Reshaping a helical minibinder for PTS sugar transporter subunit IIA

The target is a bacterial PTS sugar transporter subunit IIA.

Target sequence: MRLSDFISKRLINLNLQAKGKKETLEELTDLLARQRIIPDREKMVNVLLERESLGSTGVGNGIAIPHTKTDLVKKITIVFGKSEKGIDFDSLDKNPVYLVFLIIAPEEAYETYLRVLARISRLLHEEKIRKGLRAAQSPRQVINLIRKEEKEAEE

Starting binder, 64 residues: SRISEEELDEAYRAFDEFMNRIIREYREESEGASREERRELADEYFRMIVAFLSAVERLIDEMQ

The predicted pose of the binder on its target:
Amino acid sequence: MRLSDFISKRLINLNLQAKGKKETLEELTDLLARQRIIPDREKMVNVLLERESLGSTGVGNGIAIPHTKTDLVKKITIVFGKSEKGIDFDSLDKNPVYLVFLIIAPEEAYETYLRVLARISRLLHEEKIRKGLRAAQSPRQVINLIRKEEKEAEE
Amino acid sequence: SRISEEELDEAYRAFDEFMNRIIREYREESEGASREERRELADEYFRMIVAFLSAVERLIDEMQ
């Protein structure tokens, strides 16, 4: 399984305008609605906020990995967002978040969901990768960076 | 042998419980901590998240 096969250029926002957690989840969910991936934008935001209320997914080092399982999507869905100015995402280290990976899966997609979470977490733990994602200027550059790092990890 | 859907759901719920616990513990340990101390603690907790999920992926692979 390659992580780059689950990331679509149409689900990449390189210029998030949101300043807080709720606004970020709304902005990423709006992209899903515009792409007709979800039927109910407000329900999706509420499901994500309920998950966040259990514990922040702002894991430090400028990263958030909001995630949930819900049948509001028909297949595993990944949205990548980048903020230049930083987002107050209630992060563990109390620093701004610049990179957001939103991961949503259908209720029954347990294995793929867990594997995607594991691989995104490993990818983002590497400082070189975080710097490359922050520097990316196009969705194609994001996908190519991830693909290149997956290939190098295999070697 | 094969890992069931129930076992995978339990693994996911265990991950959520793990996340909730480490967030609570981190916030308690970082109260009053310096910026550098908070950064070090957050990095340690992120490393634990990576380790937990990596172990889950390995278990799935081994049970195939």
């Amino acid at each position: 399984m390659r992580l780059s096969d689950f990331i679509s250029k149409r689900l990449i926002n390189l210029n998030l305008q949101a300043k807080g957690k709720k606004e970020t989840l709304e902005e990423l969910t709006d992209l899903l609605a515009r792409q007709r991936i979800i039927p109910d934008r407000e329900k999706m935001v509420n499901v994500l906020l309920e998950r966040e209320s259990l514990g922040s997914t702002g894991v430090g080092n400028g990263i958030a990995i909001p995630h949930t399982k819900t049948d509001l999507v028909k297949k595993i869905t990944i949205v990548f967002g980048k903020s230049e100015k930083g987002i107050d995402f209630d992060s563990l280290d109390k620093n701004p978040v610049y990179l957001v990976f939103l991961i949503i899966a259908p209720e029954e997609a347990y294995e793929t969901y867990l594997r995607v979470l594991a691989r995104i977490s490993r990818l983002l733990h590497e400082e070189k990768i975080r710097k490359g994602l922050r520097a990316a200027q196009s969705p194609r550059q994001v996908i190519n960076l991830i693909r290149k790092e997956e290939k190098e990890a295999e070697e | 042998s094969r890992i069931s859907e129930e076992e995978l759901d339990e693994a996911y719920r265990a991950f959520d419980e793990f996340m909730n616990r480490i967030i609570r513990e981190y916030r308690e340990e970082s109260e009053g901590a310096s910026r550098e101390e908070r950064r070090e603690l957050a990095d340690e907790y992120f490393r634990m998240i990576v380790a937990f999920l990596s172990a889950v992926e390995r278990l799935i692979d081994e049970m195939q």

None of these binders was made or tested in a lab, so all structures and binding effects are predictions.

What F46A did, basically, was reduce predicted binding relative to the starting design. In the binder's second helix, F46 had rested against the target's V59, I63, L124 and H125. With alanine there, the binder could not be placed on the target with confidence. A methyl group probably left too much of this largely hydrophobic patch unfilled, and the starting design remained the current lead.

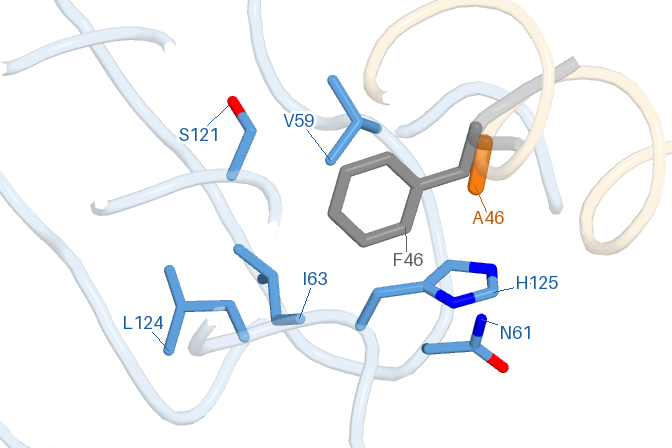
F46A laid onto the earlier pose near target V59, I63, L124 and H125, with the old side chain in gray, the new one in orange and target residues in blue. The close-ups each come from a single predicted structure, whose polar contacts are dashed; a bond that most other predictions lack is treated as absent in the text.

Of the current lead and the F15Y/A42I/L53R variant, the better predicted binder was the lead. The binder's F15 had grazed target H67, A42 had sat against target D93, and L53 had covered target L117 and A118. The variant had no reliable pose. Putting a charged arginine on a nonpolar surface was a plausible cause, though the three substitutions could not be judged separately.

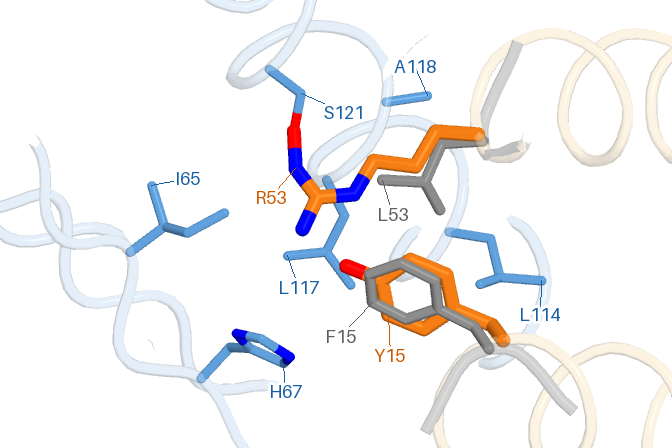
L53R and F15Y near target H67, L114, L117 and A118.

With Y12E/I23K, the predicted interface was far better than that of the current lead. Both positions lie in the binder's first helix. Y12 had leaned on target K69 and Y113, whereas E12 formed a salt bridge with K69 and hydrogen bonds to Y110 and Y113. I23 had touched target G55, S56 and L92, whereas K23 reached D90 for another salt bridge.

Each new side chain thus met an opposite charge, which likely explained the gain, although their shares were unknown. The backbone at binder positions 8 and 9 also gained hydrogen bonds to target Y110. Despite losing the bond from binder Y26 to the target's L92 backbone and the bridge from binder E57 to target R115, this design became the current lead.

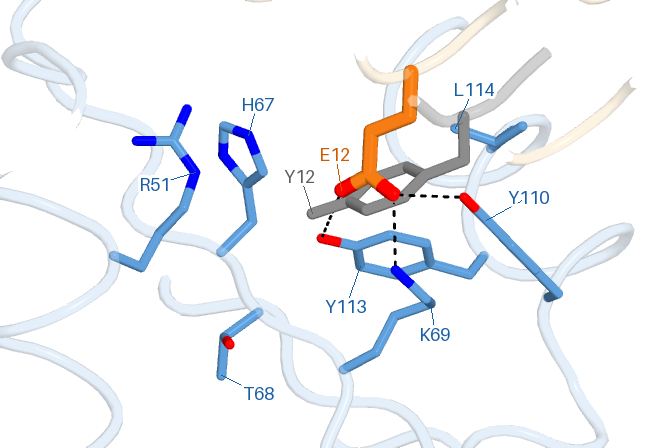
Y12E among target K69, Y110, Y113 and L114.

F15Y alone vs. the current lead: stronger in the prediction, and carried forward. This first-helix ring lay against target L117 both before and after, and the added hydroxyl found no steady partner. Binder E12 gained a contact with target L114, but the contacts did not really explain the improvement. The result did suggest that F15Y had not been the problem in the earlier triple substitution.

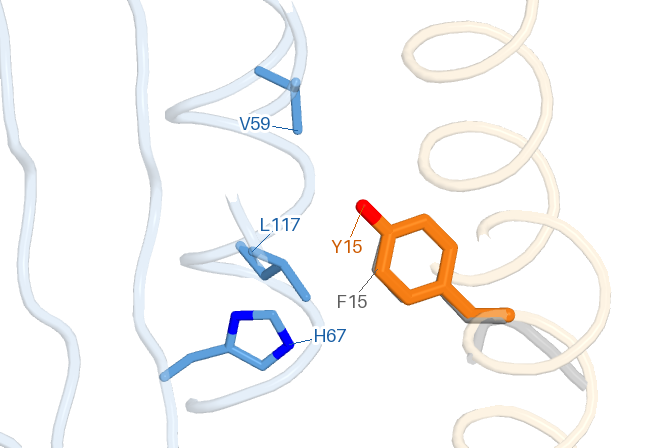
F15Y beside target V59, H67 and L117.

In terms of predicted binding, I60Q made the binder far inferior to the current lead. Near the end of the second helix, I60 had nestled against target E111 and L114. Glutamine touched E111 and R115 but left the leucine, and binder L8 and D9 lost their hydrogen bonds to target Y110. A polar amide was presumably a poor replacement for a branched hydrocarbon here, and the change may have unsettled the neighboring helix too.

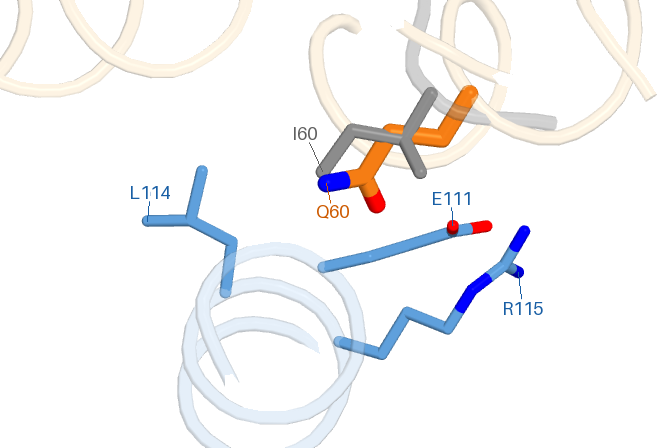
I60Q next to target E111, L114 and R115.

Consider R2P/L8F/D16S. Relative to the current lead, its predicted affinity was lowered. Binder R2 had held no steady contact, and proline only brushed target E111. The larger F8 reached target K69 and Y113 but left E111, while the hydrogen bonds from binder positions 8, 9 and 12 to target Y110 disappeared. S16 gave up the salt bridge from D16 to target R51 for a faint touch on L54. Crowding around Y110, the lost bridge or both could have been responsible.

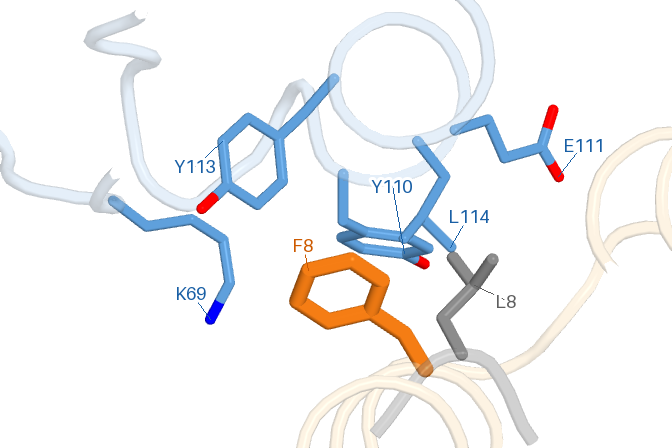
L8F among target K69, Y110, E111, Y113 and L114.

What D16S/D43H/E57K did was sharply reduce predicted binding, leaving no dependable pose. In the current lead, binder D16 paired with target R51, D43 hydrogen-bonded to target N61, and E57 bridged target R119 and R122. All three acids were removed at once. Lysine at 57 was a natural suspect, since it would put a positive charge among arginines, but this design did not isolate it.

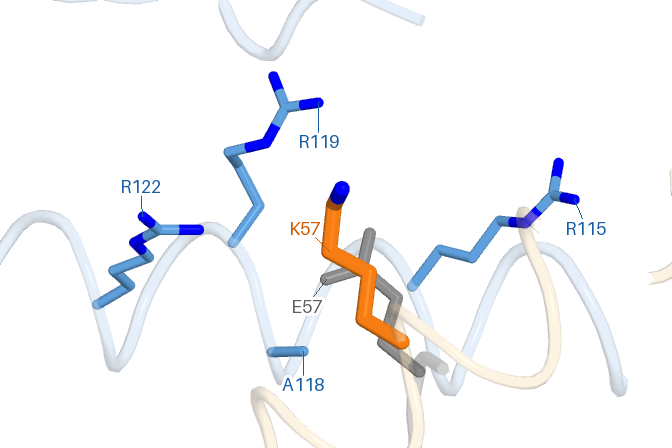
E57K facing target R115, A118, R119 and R122.

Between the current lead and R2A/E57D/Q64H, the lead was again expected to bind better. Binder position 2 had no steady contact with either side chain. D57 kept the salt bridges to target R119 and R122 and added one to R115. At the binder's C-terminus, histidine lost the hydrogen bond from Q64 to target E111. That loss or the shorter reach of aspartate may have mattered, and an extra salt bridge was evidently no guarantee of improvement.

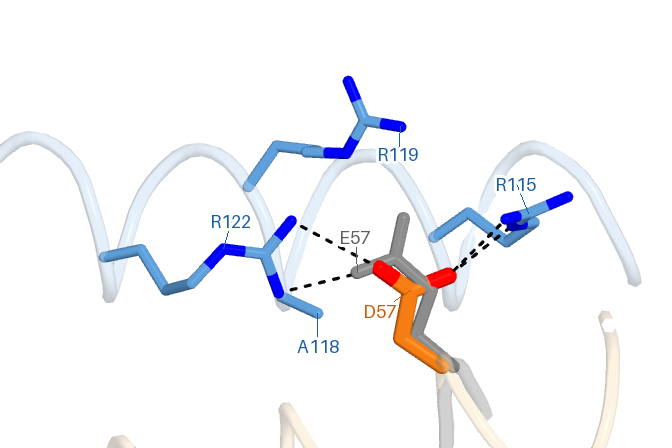
E57D with target R115, A118, R119 and R122.

For D16H/K23A/A33L, the modelled interface was likely worse than the current lead's. H16 lost the bridge to target R51 and only skimmed Y113. A23 was too short to keep the lysine's contact with target L92, and binder position 33, in a loop, stayed clear of the target throughout. Binder Y15 gained a hydrogen bond to target H67, but L8 and D9 lost theirs to Y110. A looser hold along the first helix seemed the likeliest explanation.

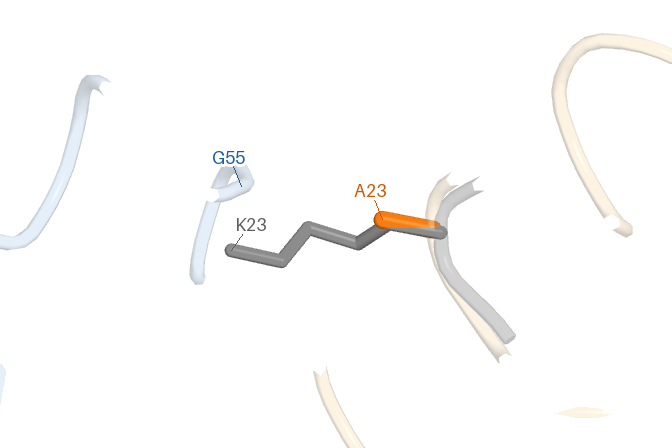
K23A near target G55, with the old binder laid onto the new pose.

E57Q vs. the current lead: far weaker by prediction, with no trustworthy placement on the target. Glutamine is about the size of glutamate and can still form hydrogen bonds, but it has no charge to pair with target R119 and R122. As a lone substitution, it was the clearest evidence that binder position 57 needed a negative charge, in keeping with the poor result for the design carrying lysine there.

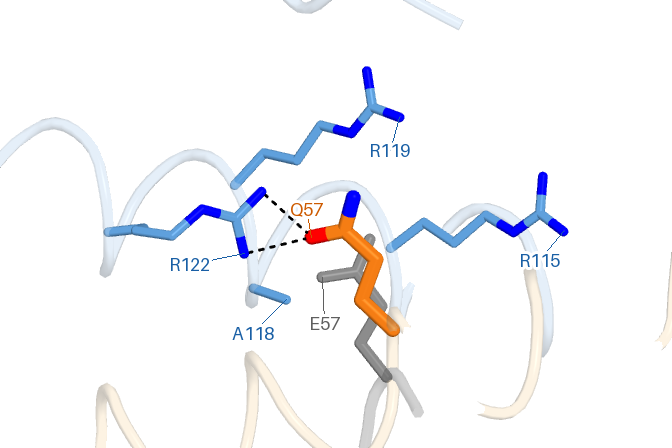
E57Q beside target R115, A118, R119 and R122.

As a binder of this target, V56L/Q64M was predicted to be inferior to the current lead. V56, in the second helix, had touched target L114. Leucine, though larger, made no steady contact, and binder L8 and E12 also came away from L114. M64 traded the hydrogen bond to target E111 for glancing contacts with E111 and R115. Either a poorer fit around L114 or the missing terminal bond could account for the decline.

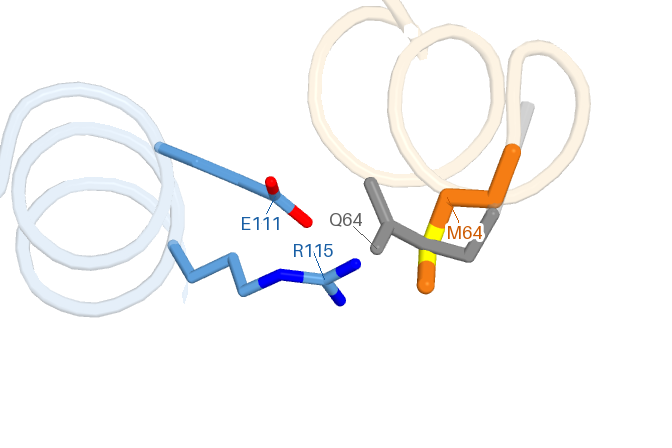
Q64M near target E111 and R115.

Next came L8R/D9F/F46Y, whose computed affinity fell far below that of the current lead. R8 made a salt bridge with target E111 but abandoned L114, and F9 lost the hydrogen bond that D9 had made to target Y110. Binder E12 also lost its bonds to Y110 and Y113. Y46 bonded to the target's S121 backbone while withdrawing from N61, I63 and L124. The new polar contacts apparently did not make up for disturbing both patches, though no single substitution could be blamed.

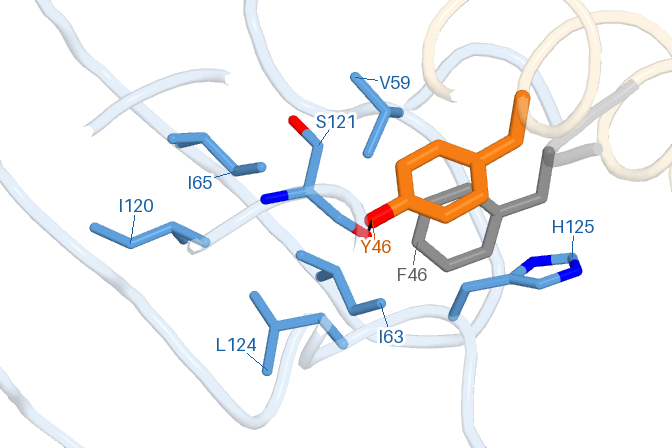
F46Y among target V59, I63, S121, L124 and H125.

What D9S/D16I/Q64N did, basically, was boost predicted binding, and it became the current lead. S9 stayed against target Y110 without the earlier hydrogen bond. I16 replaced the salt bridge to target R51 with packing against R51 and L54, and N64 preserved the hydrogen bond to target E111. Binder M19 also reached target V59, and E57 regained its bridge to R115.

The designs with serine or histidine at 16 had lost the R51 bridge and gained little in return. Isoleucine may have compensated by covering the target's leucine and the arginine's hydrocarbon stem, but the credit belonged to the three substitutions together.

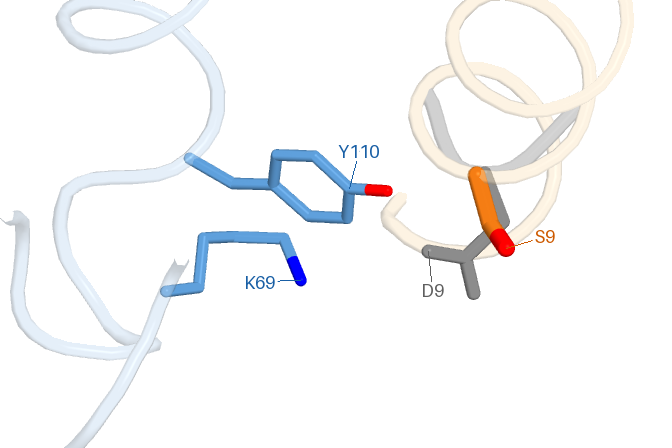
D9S beside target K69 and Y110.

Of the current lead and E5D/S54D, neither was the better predicted binder, so the lead was kept. Binder E5 had lain against target Y110, close to the like-charged E107, while the shorter D5 hardly reached Y110. In the second helix, D54 turned the serine's hydrogen bond with target R122 into a salt bridge, and I60 slipped off target L114. Gains and losses may have cancelled, or each may have been small.

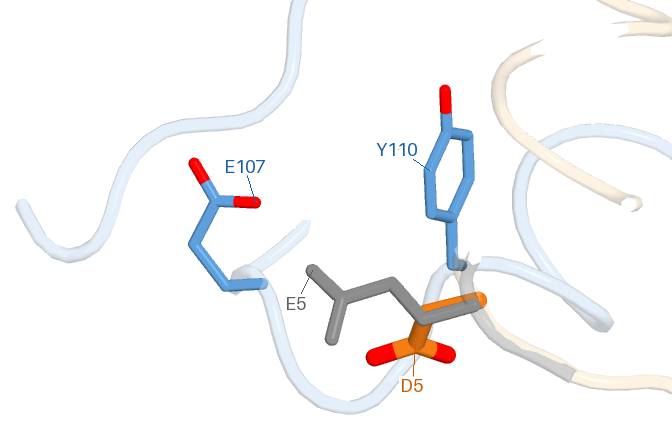
E5D near target E107 and Y110.

With I3R, the predicted interface was about equal to the current lead's, and the substitution was not kept. In the binder's N-terminal loop, I3 had only grazed target E111, and arginine found no steady partner. Binder R27 gained a hydrogen bond to the target's L92 backbone, while E5 moved away from E107 and Y110. Position 3 seemed too peripheral to matter much.

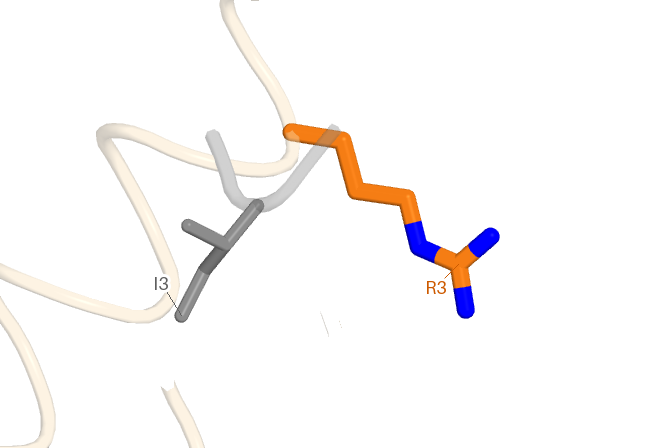
I3R, with the old binder laid onto the new pose and no target residue close enough to draw.

E12A/K23T vs. the current lead: weaker in the model. A12 still touched target Y110 and L114 but could not form the salt bridge to K69 or the hydrogen bonds to Y110 and Y113. T23 touched target G55 instead of pairing with D90 and resting on L92. New hydrogen bonds from binder Y15 and Y26 did not rescue the design. This supported the value of the two charges, again without separating them.

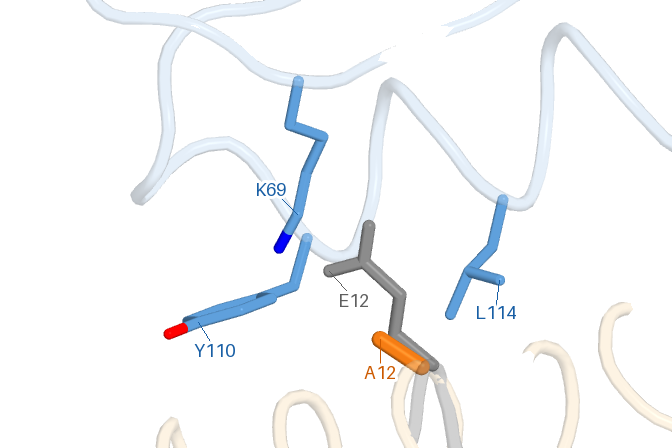
E12A near target K69, Y110 and L114, with the old binder laid onto the new pose.

In terms of expected binding, E5Y/I49A put the binder on par with the current lead, which stayed in place. Y5 kept the contact with target Y110 and replaced the like-charge encounter with E107 with a hydrogen bond. In the second helix, A49 lost the isoleucine's contact with target V59, and E57 lost its bridge to R115. A benefit at one position may have offset a cost at the other.

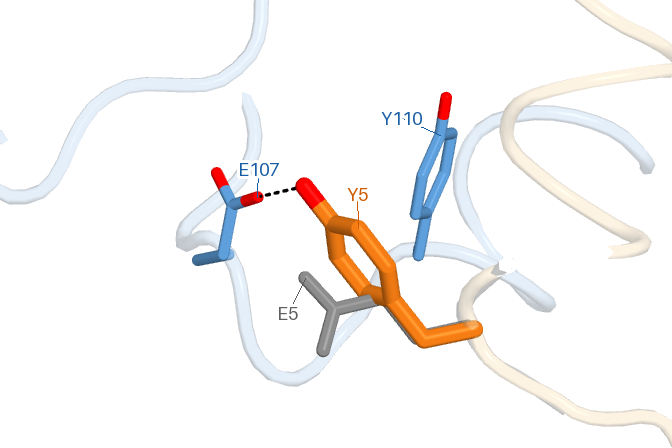
E5Y beside target E107 and Y110.

The best design overall carried D9S/Y12E/F15Y/D16I/I23K/Q64N. It had a confidently modelled interface and was predicted to bind far better than the starting design.

Final sequence: SRISEEELSEAERAYIEFMNRIKREYREESEGASREERRELADEYFRMIVAFLSAVERLIDEMN

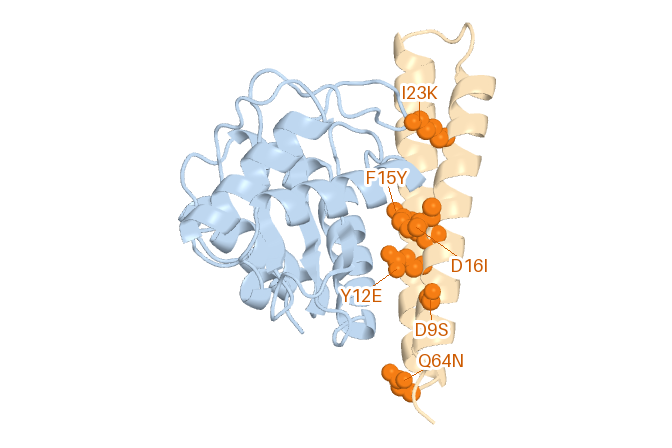
The final complex, with the target in pale blue, the binder in pale orange and side chains that differ from the start as orange spheres.

For this target, the predictions favor hydrophobic packing flanked by well-placed charges. The clearest needs are in the binder's second helix: a large nonpolar side chain such as F46 against target V59, L124 and H125, a negative charge such as E57 among target R115, R119 and R122, and a nonpolar I60 beside target L114. In the first helix, Y15 is preferred to phenylalanine next to target L117.

Evidence from combined substitutions also favors E12 at target K69, Y110 and Y113, K23 at target D90, and I16 on target R51 and L54. It supports keeping the aliphatic L8, L53 and V56 against the target's L114 to A118 stretch, and an amide at binder position 64 for target E111. Binder positions 3, 5, 49 and 54 appear more forgiving.

The predictions argue against shrinking F46, neutralizing or reversing the charge at 57, making position 60 polar and, less certainly, crowding target Y110 with bulkier residues at 8 and 9. They also discourage giving up established packing for one more salt bridge or hydrogen bond.